# A nanobody against a Corynebacterium glutaredoxin-like domain

The nanobody covers a patch of a Corynebacterium glutaredoxin-like domain where a helix lies beside strands and a loop. The centre of this surface is largely nonpolar, with charged side chains around its rim.

Target sequence: MRRVELMVRESCGSCARVAEQIAPVVAKHGASLSLVDVDKAADPELAMEYGDRLPVVVIDGEEFACWEVDNEDLAAELR

Starting nanobody: QVQLQESGGGLVQPGGSLRLSCAASGTTIRYSFMGWYRQAPGKERELVASIFLESTITYAESVEGRFTISRDNVKNTLYLQMNSLKPEDTAMYYCRDLLKDSWGQGTQVTVSS

Predicted complex (target, then binder):
Amino acid sequence: MRRVELMVRESCGSCARVAEQIAPVVAKHGASLSLVDVDKAADPELAMEYGDRLPVVVIDGEEFACWEVDNEDLAAELR
Amino acid sequence: QVQLQESGGGLVQPGGSLRLSCAASGTTIRYSFMGWYRQAPGKERELVASIFLESTITYAESVEGRFTISRDNVKNTLYLQMNSLKPEDTAMYYCRDLLKDSWGQGTQVTVSS
């Protein structure tokens, strides 16, 4: 099962919208989707790595997209 | 498999209070995007409140100042505190996990004298 994580933070104006946008695609392909708050995560380097580019879609630990996500591209990646 | 079980609904007088609970399994609400929706007879289901992360909260205009969404990550439970209830709040209330697109069965809230 693919593991999709959306890197987010409280001050990110588009993060909730992108979460809602990708949720149906992730669910359709039997992958898991979770939010990772880069400011609250145990790994302090997440904010440094992702904090300027939120939201970031990470699939199985590897960055797939940032800021915006094309649902067709995401679906193809999860096939 | 996500299961969402609402409770806490009932009959209450105008001006009263209720606290709804939504016990979740098959999902970890700390890592999800949770909300409460309601549907009055003959109406479409509408958002009441949602919580994104710890403090990014949205309320419907009609309930702002009266309702409070919260959660307990240890118990994996979402809450809706409803104060100053009005007859217009009468509806079936649903818990939703927006990331999993999953709904609970609903709990009825009836505000009547």

All structures and outcomes here are inferred from computed predictions, not measured.

Initially, the binder's Phe52 and Leu53, in CDR2, rest on target strand residues Val8 and Leu35, while binder residues 54 to 56 hydrogen-bond to Glu10 in the target's loop. The binder's Phe33 (CDR1) and Leu98 (CDR3) meet the helix, and its Tyr31 and Leu99 lie along the Leu35 strand. Numbering is sequential along each chain, not by an antibody scheme. The starting nanobody is the first working design.

(1) Following replacement of threonine 56 with arginine, threonine 58 with lysine and leucine 98 with isoleucine, the nanobody is predicted to bind more strongly. Arg56 keeps only part of threonine's hydrogen bonding to target Glu10, Ile98 still meets target Glu20, and position 58 has no steady contact. The binder's Tyr31 loses its backbone bond to target Leu35. These contacts do not explain the gain. All three replacements carry forward.

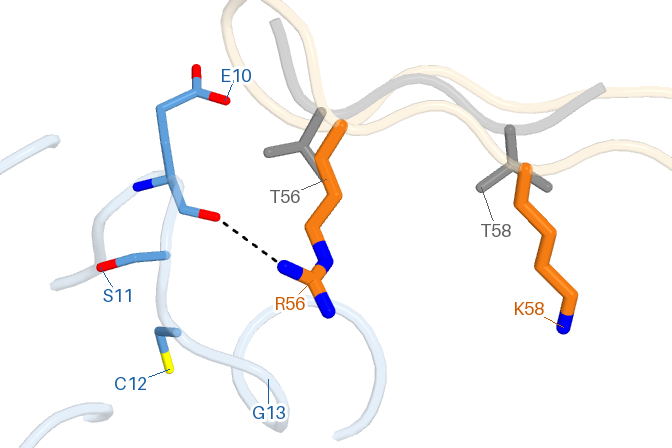
Threonine 56 to arginine and threonine 58 to lysine, with old side chains gray, new ones orange and target Glu10 to Gly13 blue. These views use one predicted model apiece and draw its polar contacts as dashes; the text goes by what most predictions agree on, which may be fewer bonds.

(2) The leucine 53 to phenylalanine variant looks, in prediction, like a large step backward. Leucine touches target Val8, Arg9, Glu10 and Leu35, whereas the ring reaches only Leu35 and Asp37. Binder residues 54 and 55 also lose their backbone bonds to Glu10, suggesting that the extra bulk displaces the loop. Leu53 stays.

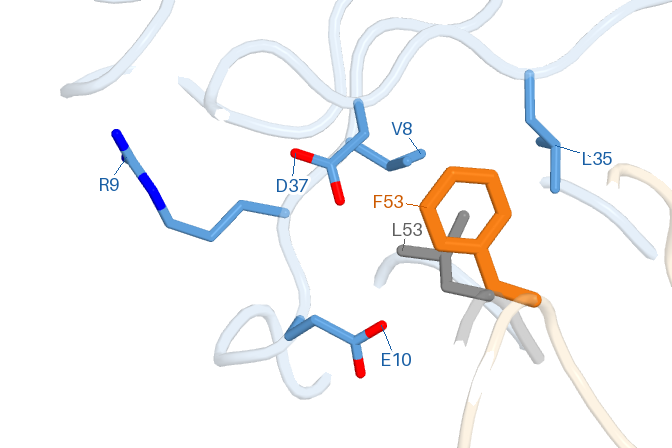
Leucine 53 to phenylalanine, with target Val8, Glu10, Leu35 and Asp37.

(3) Against the working design, changing phenylalanine 33 to leucine, leucine 53 to glycine and glutamate 54 to alanine is predicted to give a far poorer binder. The original side chains supply packing on target Ala16, packing around Val8 and a salt bridge to Lys40, respectively. The variant cannot be placed reliably, so its contacts are unknown, and it is discarded.

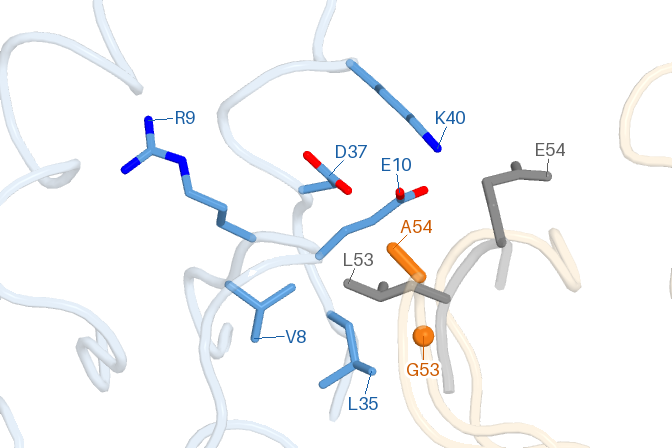
Leucine 53 to glycine and glutamate 54 to alanine, with target Val8, Glu10, Leu35 and Lys40.

(4) Modelling places glutamate 54 to arginine far below the working design. The backbone bond to target Glu10 survives, but the salt bridge with target Lys40 gives way to two neighbouring positive charges. Repulsion is the likely cost, and Glu54 stays.

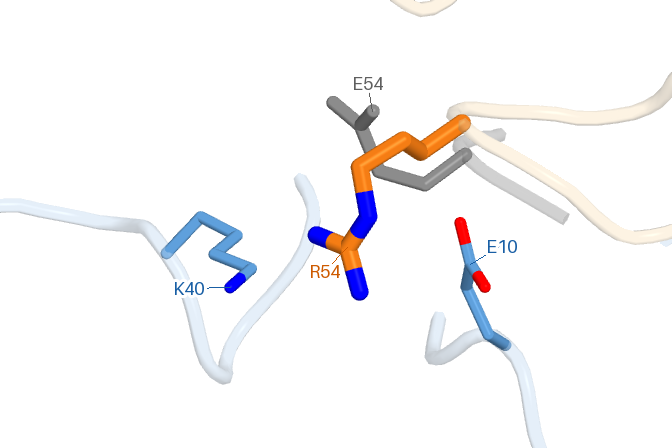
Glutamate 54 to arginine, with target Glu10 and Lys40.

(5) With phenylalanine 52 changed to alanine, computed affinity appears far lower. The ring spans target Val8, Cys15, Ala16 and Leu35, between helix and strands. A methyl group probably cannot fill that space, and the nanobody adopts a different pose, with Ala52 against target Glu49. Phe52 stays.

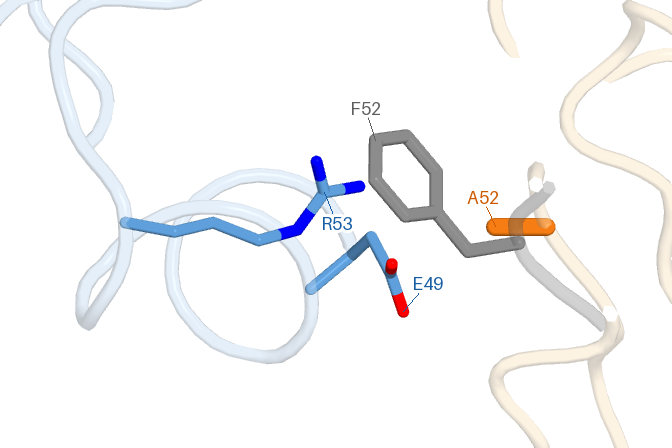
Phenylalanine 52 to alanine, with the old binder laid onto the new pose beside target Glu49 and Arg53.

(6) The variant changing isoleucine 98 to aspartate and leucine 99 to isoleucine is expected to bind far less tightly. Beforehand, Ile98 lies against target Glu20 and Leu99 along target Leu33 to Leu35; afterwards, no dependable arrangement emerges. An acid facing Glu20 may be repelled, but the two effects cannot be separated. Neither replacement is kept.

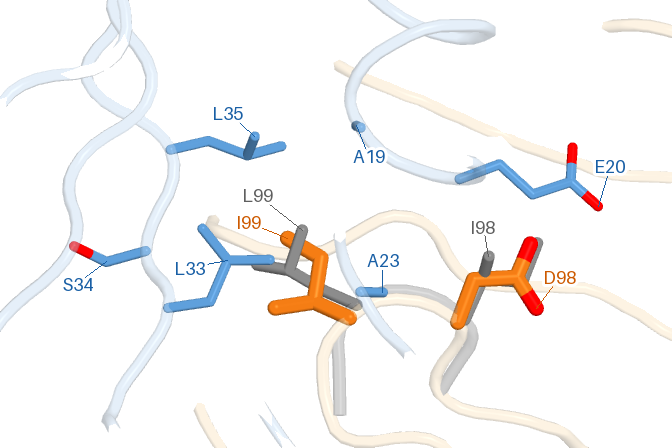
Isoleucine 98 to aspartate and leucine 99 to isoleucine, laid onto the earlier pose beside target Glu20 and Leu33 to Leu35.

(7) After changing isoleucine 57 to threonine and leucine 99 to valine, predicted binding is stronger. Position 57 makes no steady contact either way, while Val99 keeps target Leu33 and Leu35 and releases Ser34. The binder's Arg56 and Asp101 gain packing on target Glu10 and Pro24, respectively, perhaps reflecting closer seating. Both replacements enter the working design, with neither individually credited.

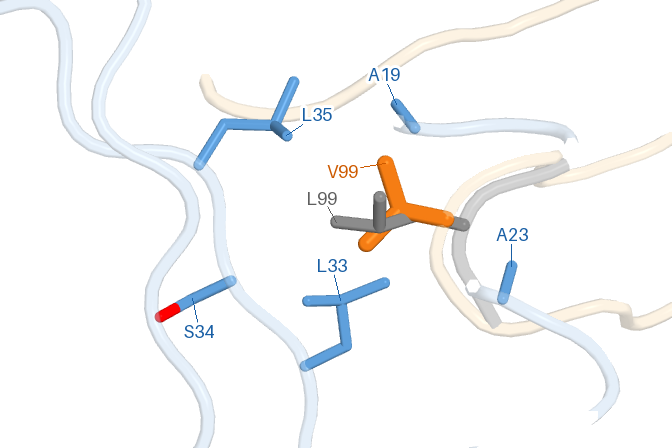
Leucine 99 to valine, with target Ala19, Ala23 and Leu33 to Leu35.

(8) Together, leucine 53 to tryptophan, arginine 56 to glycine and aspartate 101 to tyrosine look like a large predicted setback. Trp53 keeps most of leucine's contacts, and Tyr101 extends to target Ala27. However, Gly56 gives up target Glu10, and the binder's Arg96 loses its salt bridge to target Glu20. These polar losses may outweigh the added packing. The variant is dropped.

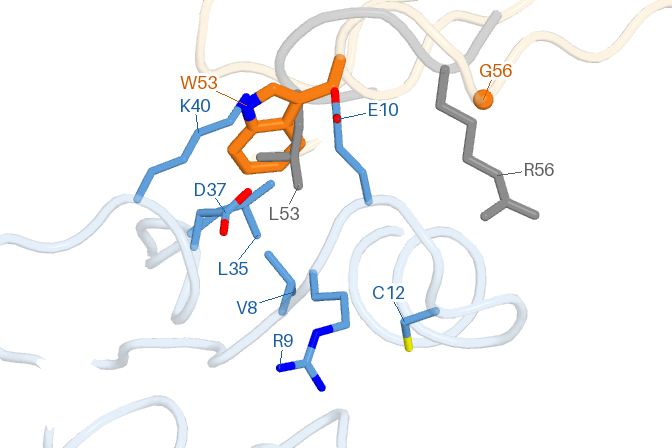
Leucine 53 to tryptophan and arginine 56 to glycine, with target Val8, Glu10, Leu35 and Asp37.

(9) Relative to the working design, leucine 53 to aspartate, glutamate 54 to leucine and lysine 100 to valine are predicted to leave a much poorer binder. Asp53 bonds to the backbone of target Glu10 but brings negative charge near both Glu10 and Asp37, a plausible penalty. Leu54 rests against target Lys40, and Val100 loses lysine's hydrogen bond to the target's Leu33 backbone. None is retained.

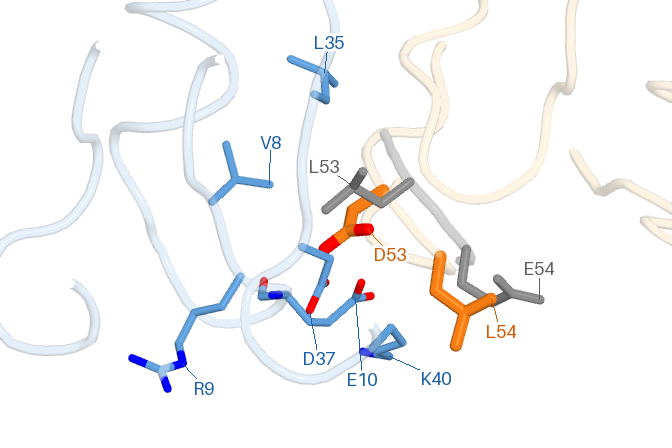
Leucine 53 to aspartate and glutamate 54 to leucine, with target Glu10, Asp37 and Lys40.

(10) Calculation puts phenylalanine 52 to valine far beneath the working design. Valine loses target Val8 and Cys15 and only grazes Ala16 and Leu35, while the binder's Leu53, Arg56 and Arg96 also lose contacts. Nonpolar character without the ring's reach seems insufficient, and Phe52 remains.

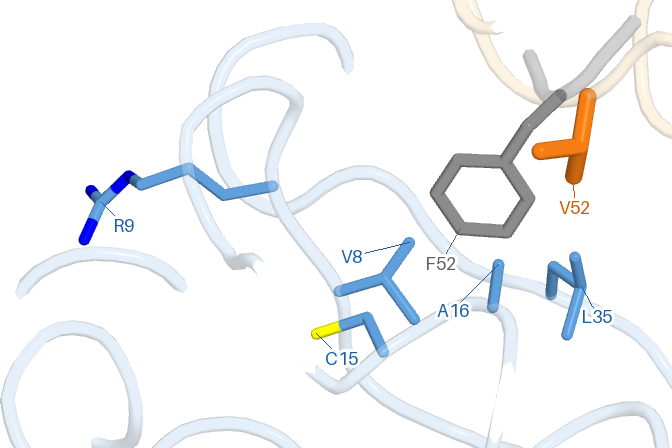
Phenylalanine 52 to valine, with target Val8, Cys15, Ala16 and Leu35.

(11) For serine 32 to leucine with valine 99 to glycine, modelled affinity seems much lower. Leu32 loses serine's marginal touch on target Leu35, and glycine has no side chain to cover target Leu33 and Leu35. The binder's Phe52 and Leu53 also leave Leu35, suggesting that the whole nonpolar cluster loosens. Both replacements are set aside.

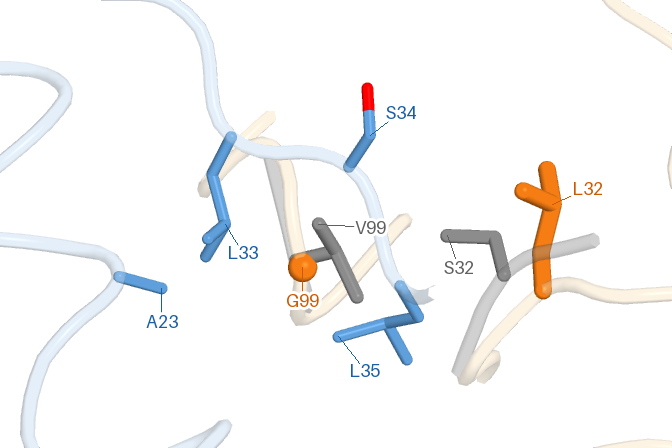
Valine 99 to glycine and serine 32 to leucine, with target Ala23 and Leu33 to Leu35.

(12) The variant combining phenylalanine 52 to leucine and arginine 56 to serine is expected to bind much less tightly. Of the ring's partners, Leu52 retains only target Ala16, and Ser56 holds target Glu10 only through its own backbone. Either shortening could be responsible, and neither is kept.

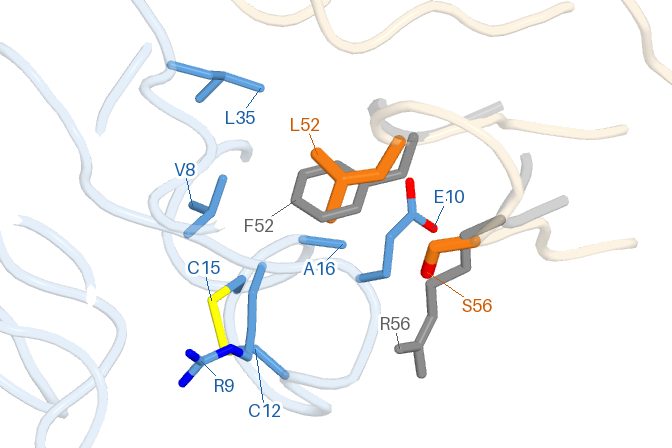
Phenylalanine 52 to leucine and arginine 56 to serine, with target Val8, Glu10, Cys15 and Ala16.

(13) Following the replacements tyrosine 31 to valine, leucine 53 to asparagine and arginine 56 to valine, predicted binding is far weaker. Val31 gains packing on target Leu35, and Asn53 hydrogen-bonds to target Glu10 and Asp37. These gains apparently cannot offset losses that include most of Leu53's packing and Arg56's bonds to Glu10. The working design stands.

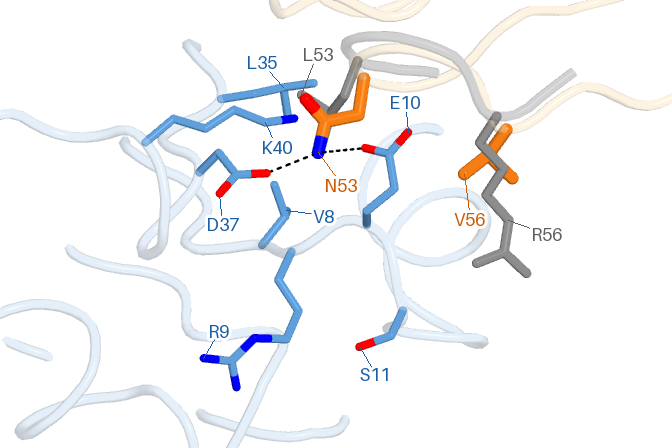
Leucine 53 to asparagine and arginine 56 to valine, with target Val8, Glu10, Leu35 and Asp37.

(14) The tyrosine 31 to lysine variant looks like an improvement in predicted binding. Both residues merely brush target Leu35, so the contacts offer no explanation. Lys31 joins the working design.

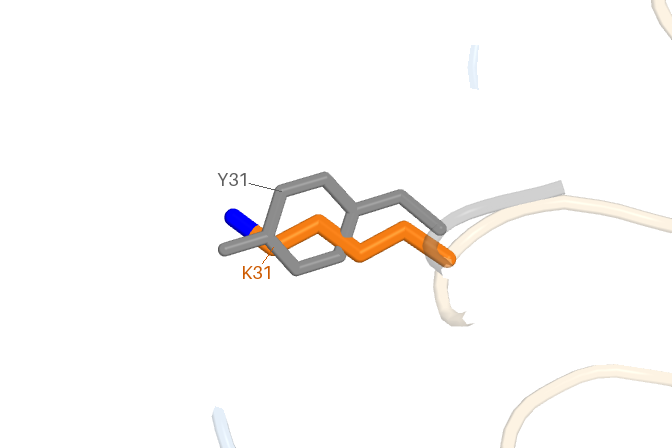
Tyrosine 31 to lysine, with no target residue near enough to draw.

(15) Against the working design, serine 32 to arginine, glutamate 54 to aspartate and arginine 56 to phenylalanine are predicted to make a far poorer binder. Arg32 finds no steady partner, and Asp54 pairs with target Lys40 but approaches the like-charged Glu10. Phe56 touches target Gly13 yet cannot supply arginine's hydrogen bonds to the backbone of Glu10, Ser11 and Cys12, a possible cause. None carries forward.

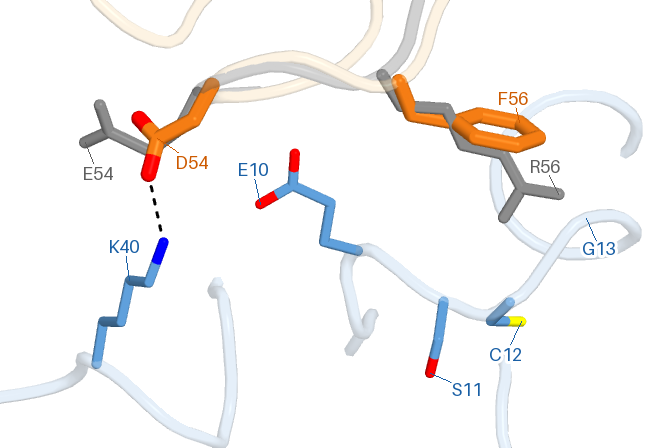
Arginine 56 to phenylalanine and glutamate 54 to aspartate, with target Glu10 to Gly13 and Lys40.

(16) Modelling ranks phenylalanine 33 to aspartate far below the working design. The ring lies on target Ala16, whereas the variant has no trustworthy placement. A carboxylate probably suits neither this nonpolar spot nor nearby target Glu20. Phe33 stays.

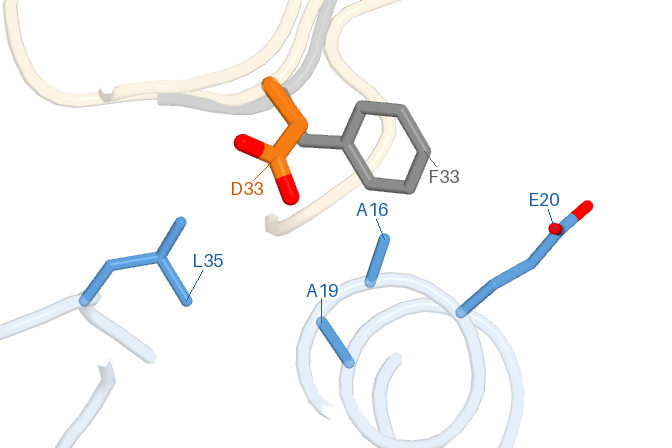
Phenylalanine 33 to aspartate, laid onto the earlier pose beside target Ala16, Ala19 and Glu20.

(17) With phenylalanine 33 changed to valine, computed affinity appears lower. Valine preserves the contact with target Ala16, which may explain why it costs less than aspartate. The binder's Leu53 trades target Leu35 for Arg9, hinting that the smaller residue lets CDR2 shift. The replacement is not kept.

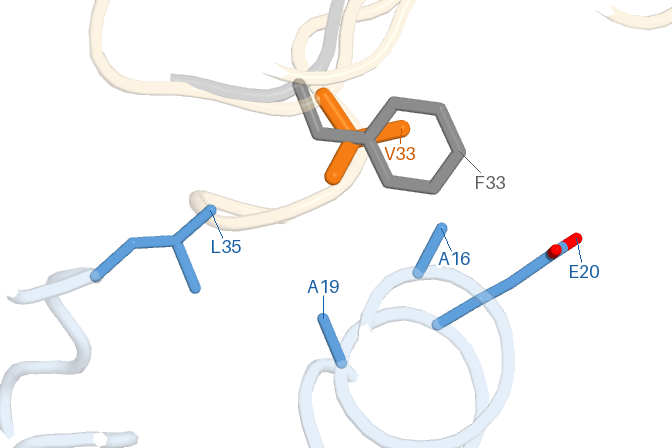
Phenylalanine 33 to valine, with target Ala16, Ala19, Glu20 and Leu35.

The best design overall is variant 14, carrying Lys31, Arg56, Thr57, Lys58, Ile98 and Val99. It is predicted to bind far better than the starting nanobody, and its interface is modelled with confidence.

Final nanobody: QVQLQESGGGLVQPGGSLRLSCAASGTTIRKSFMGWYRQAPGKERELVASIFLESRTKYAESVEGRFTISRDNVKNTLYLQMNSLKPEDTAMYYCRDIVKDSWGQGTQVTVSS

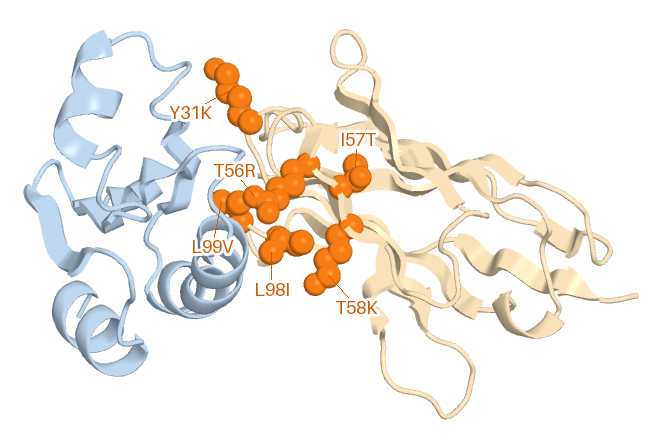
The final complex, with the target pale blue, the binder pale orange and side chains that differ from the start as orange spheres.

For this target, the predictions favor a closely fitted nonpolar centre. The binder's Phe52 spans helix and strands, its Leu53 covers target Val8 and Leu35, and its Phe33 rests on target Ala16. Single replacements argue against shrinking positions 52 or 33, or enlarging 53 to phenylalanine. Combined replacements suggest, less firmly, branched nonpolar side chains at 98 and 99.

At the rim, the favored design bonds Ser55 and Arg56 to the target's Glu10 loop, Arg96 to target Glu20, and Lys100 to the target's Leu33 backbone. Lysine is preferred to tyrosine at binder position 31, for no evident structural reason. The predictions disfavor arginine at 54, beside target Lys40, and aspartate at 33. On the weaker evidence of combined replacements, they also disfavor polar residues at 53, an acid at 98 and the loss of Arg56.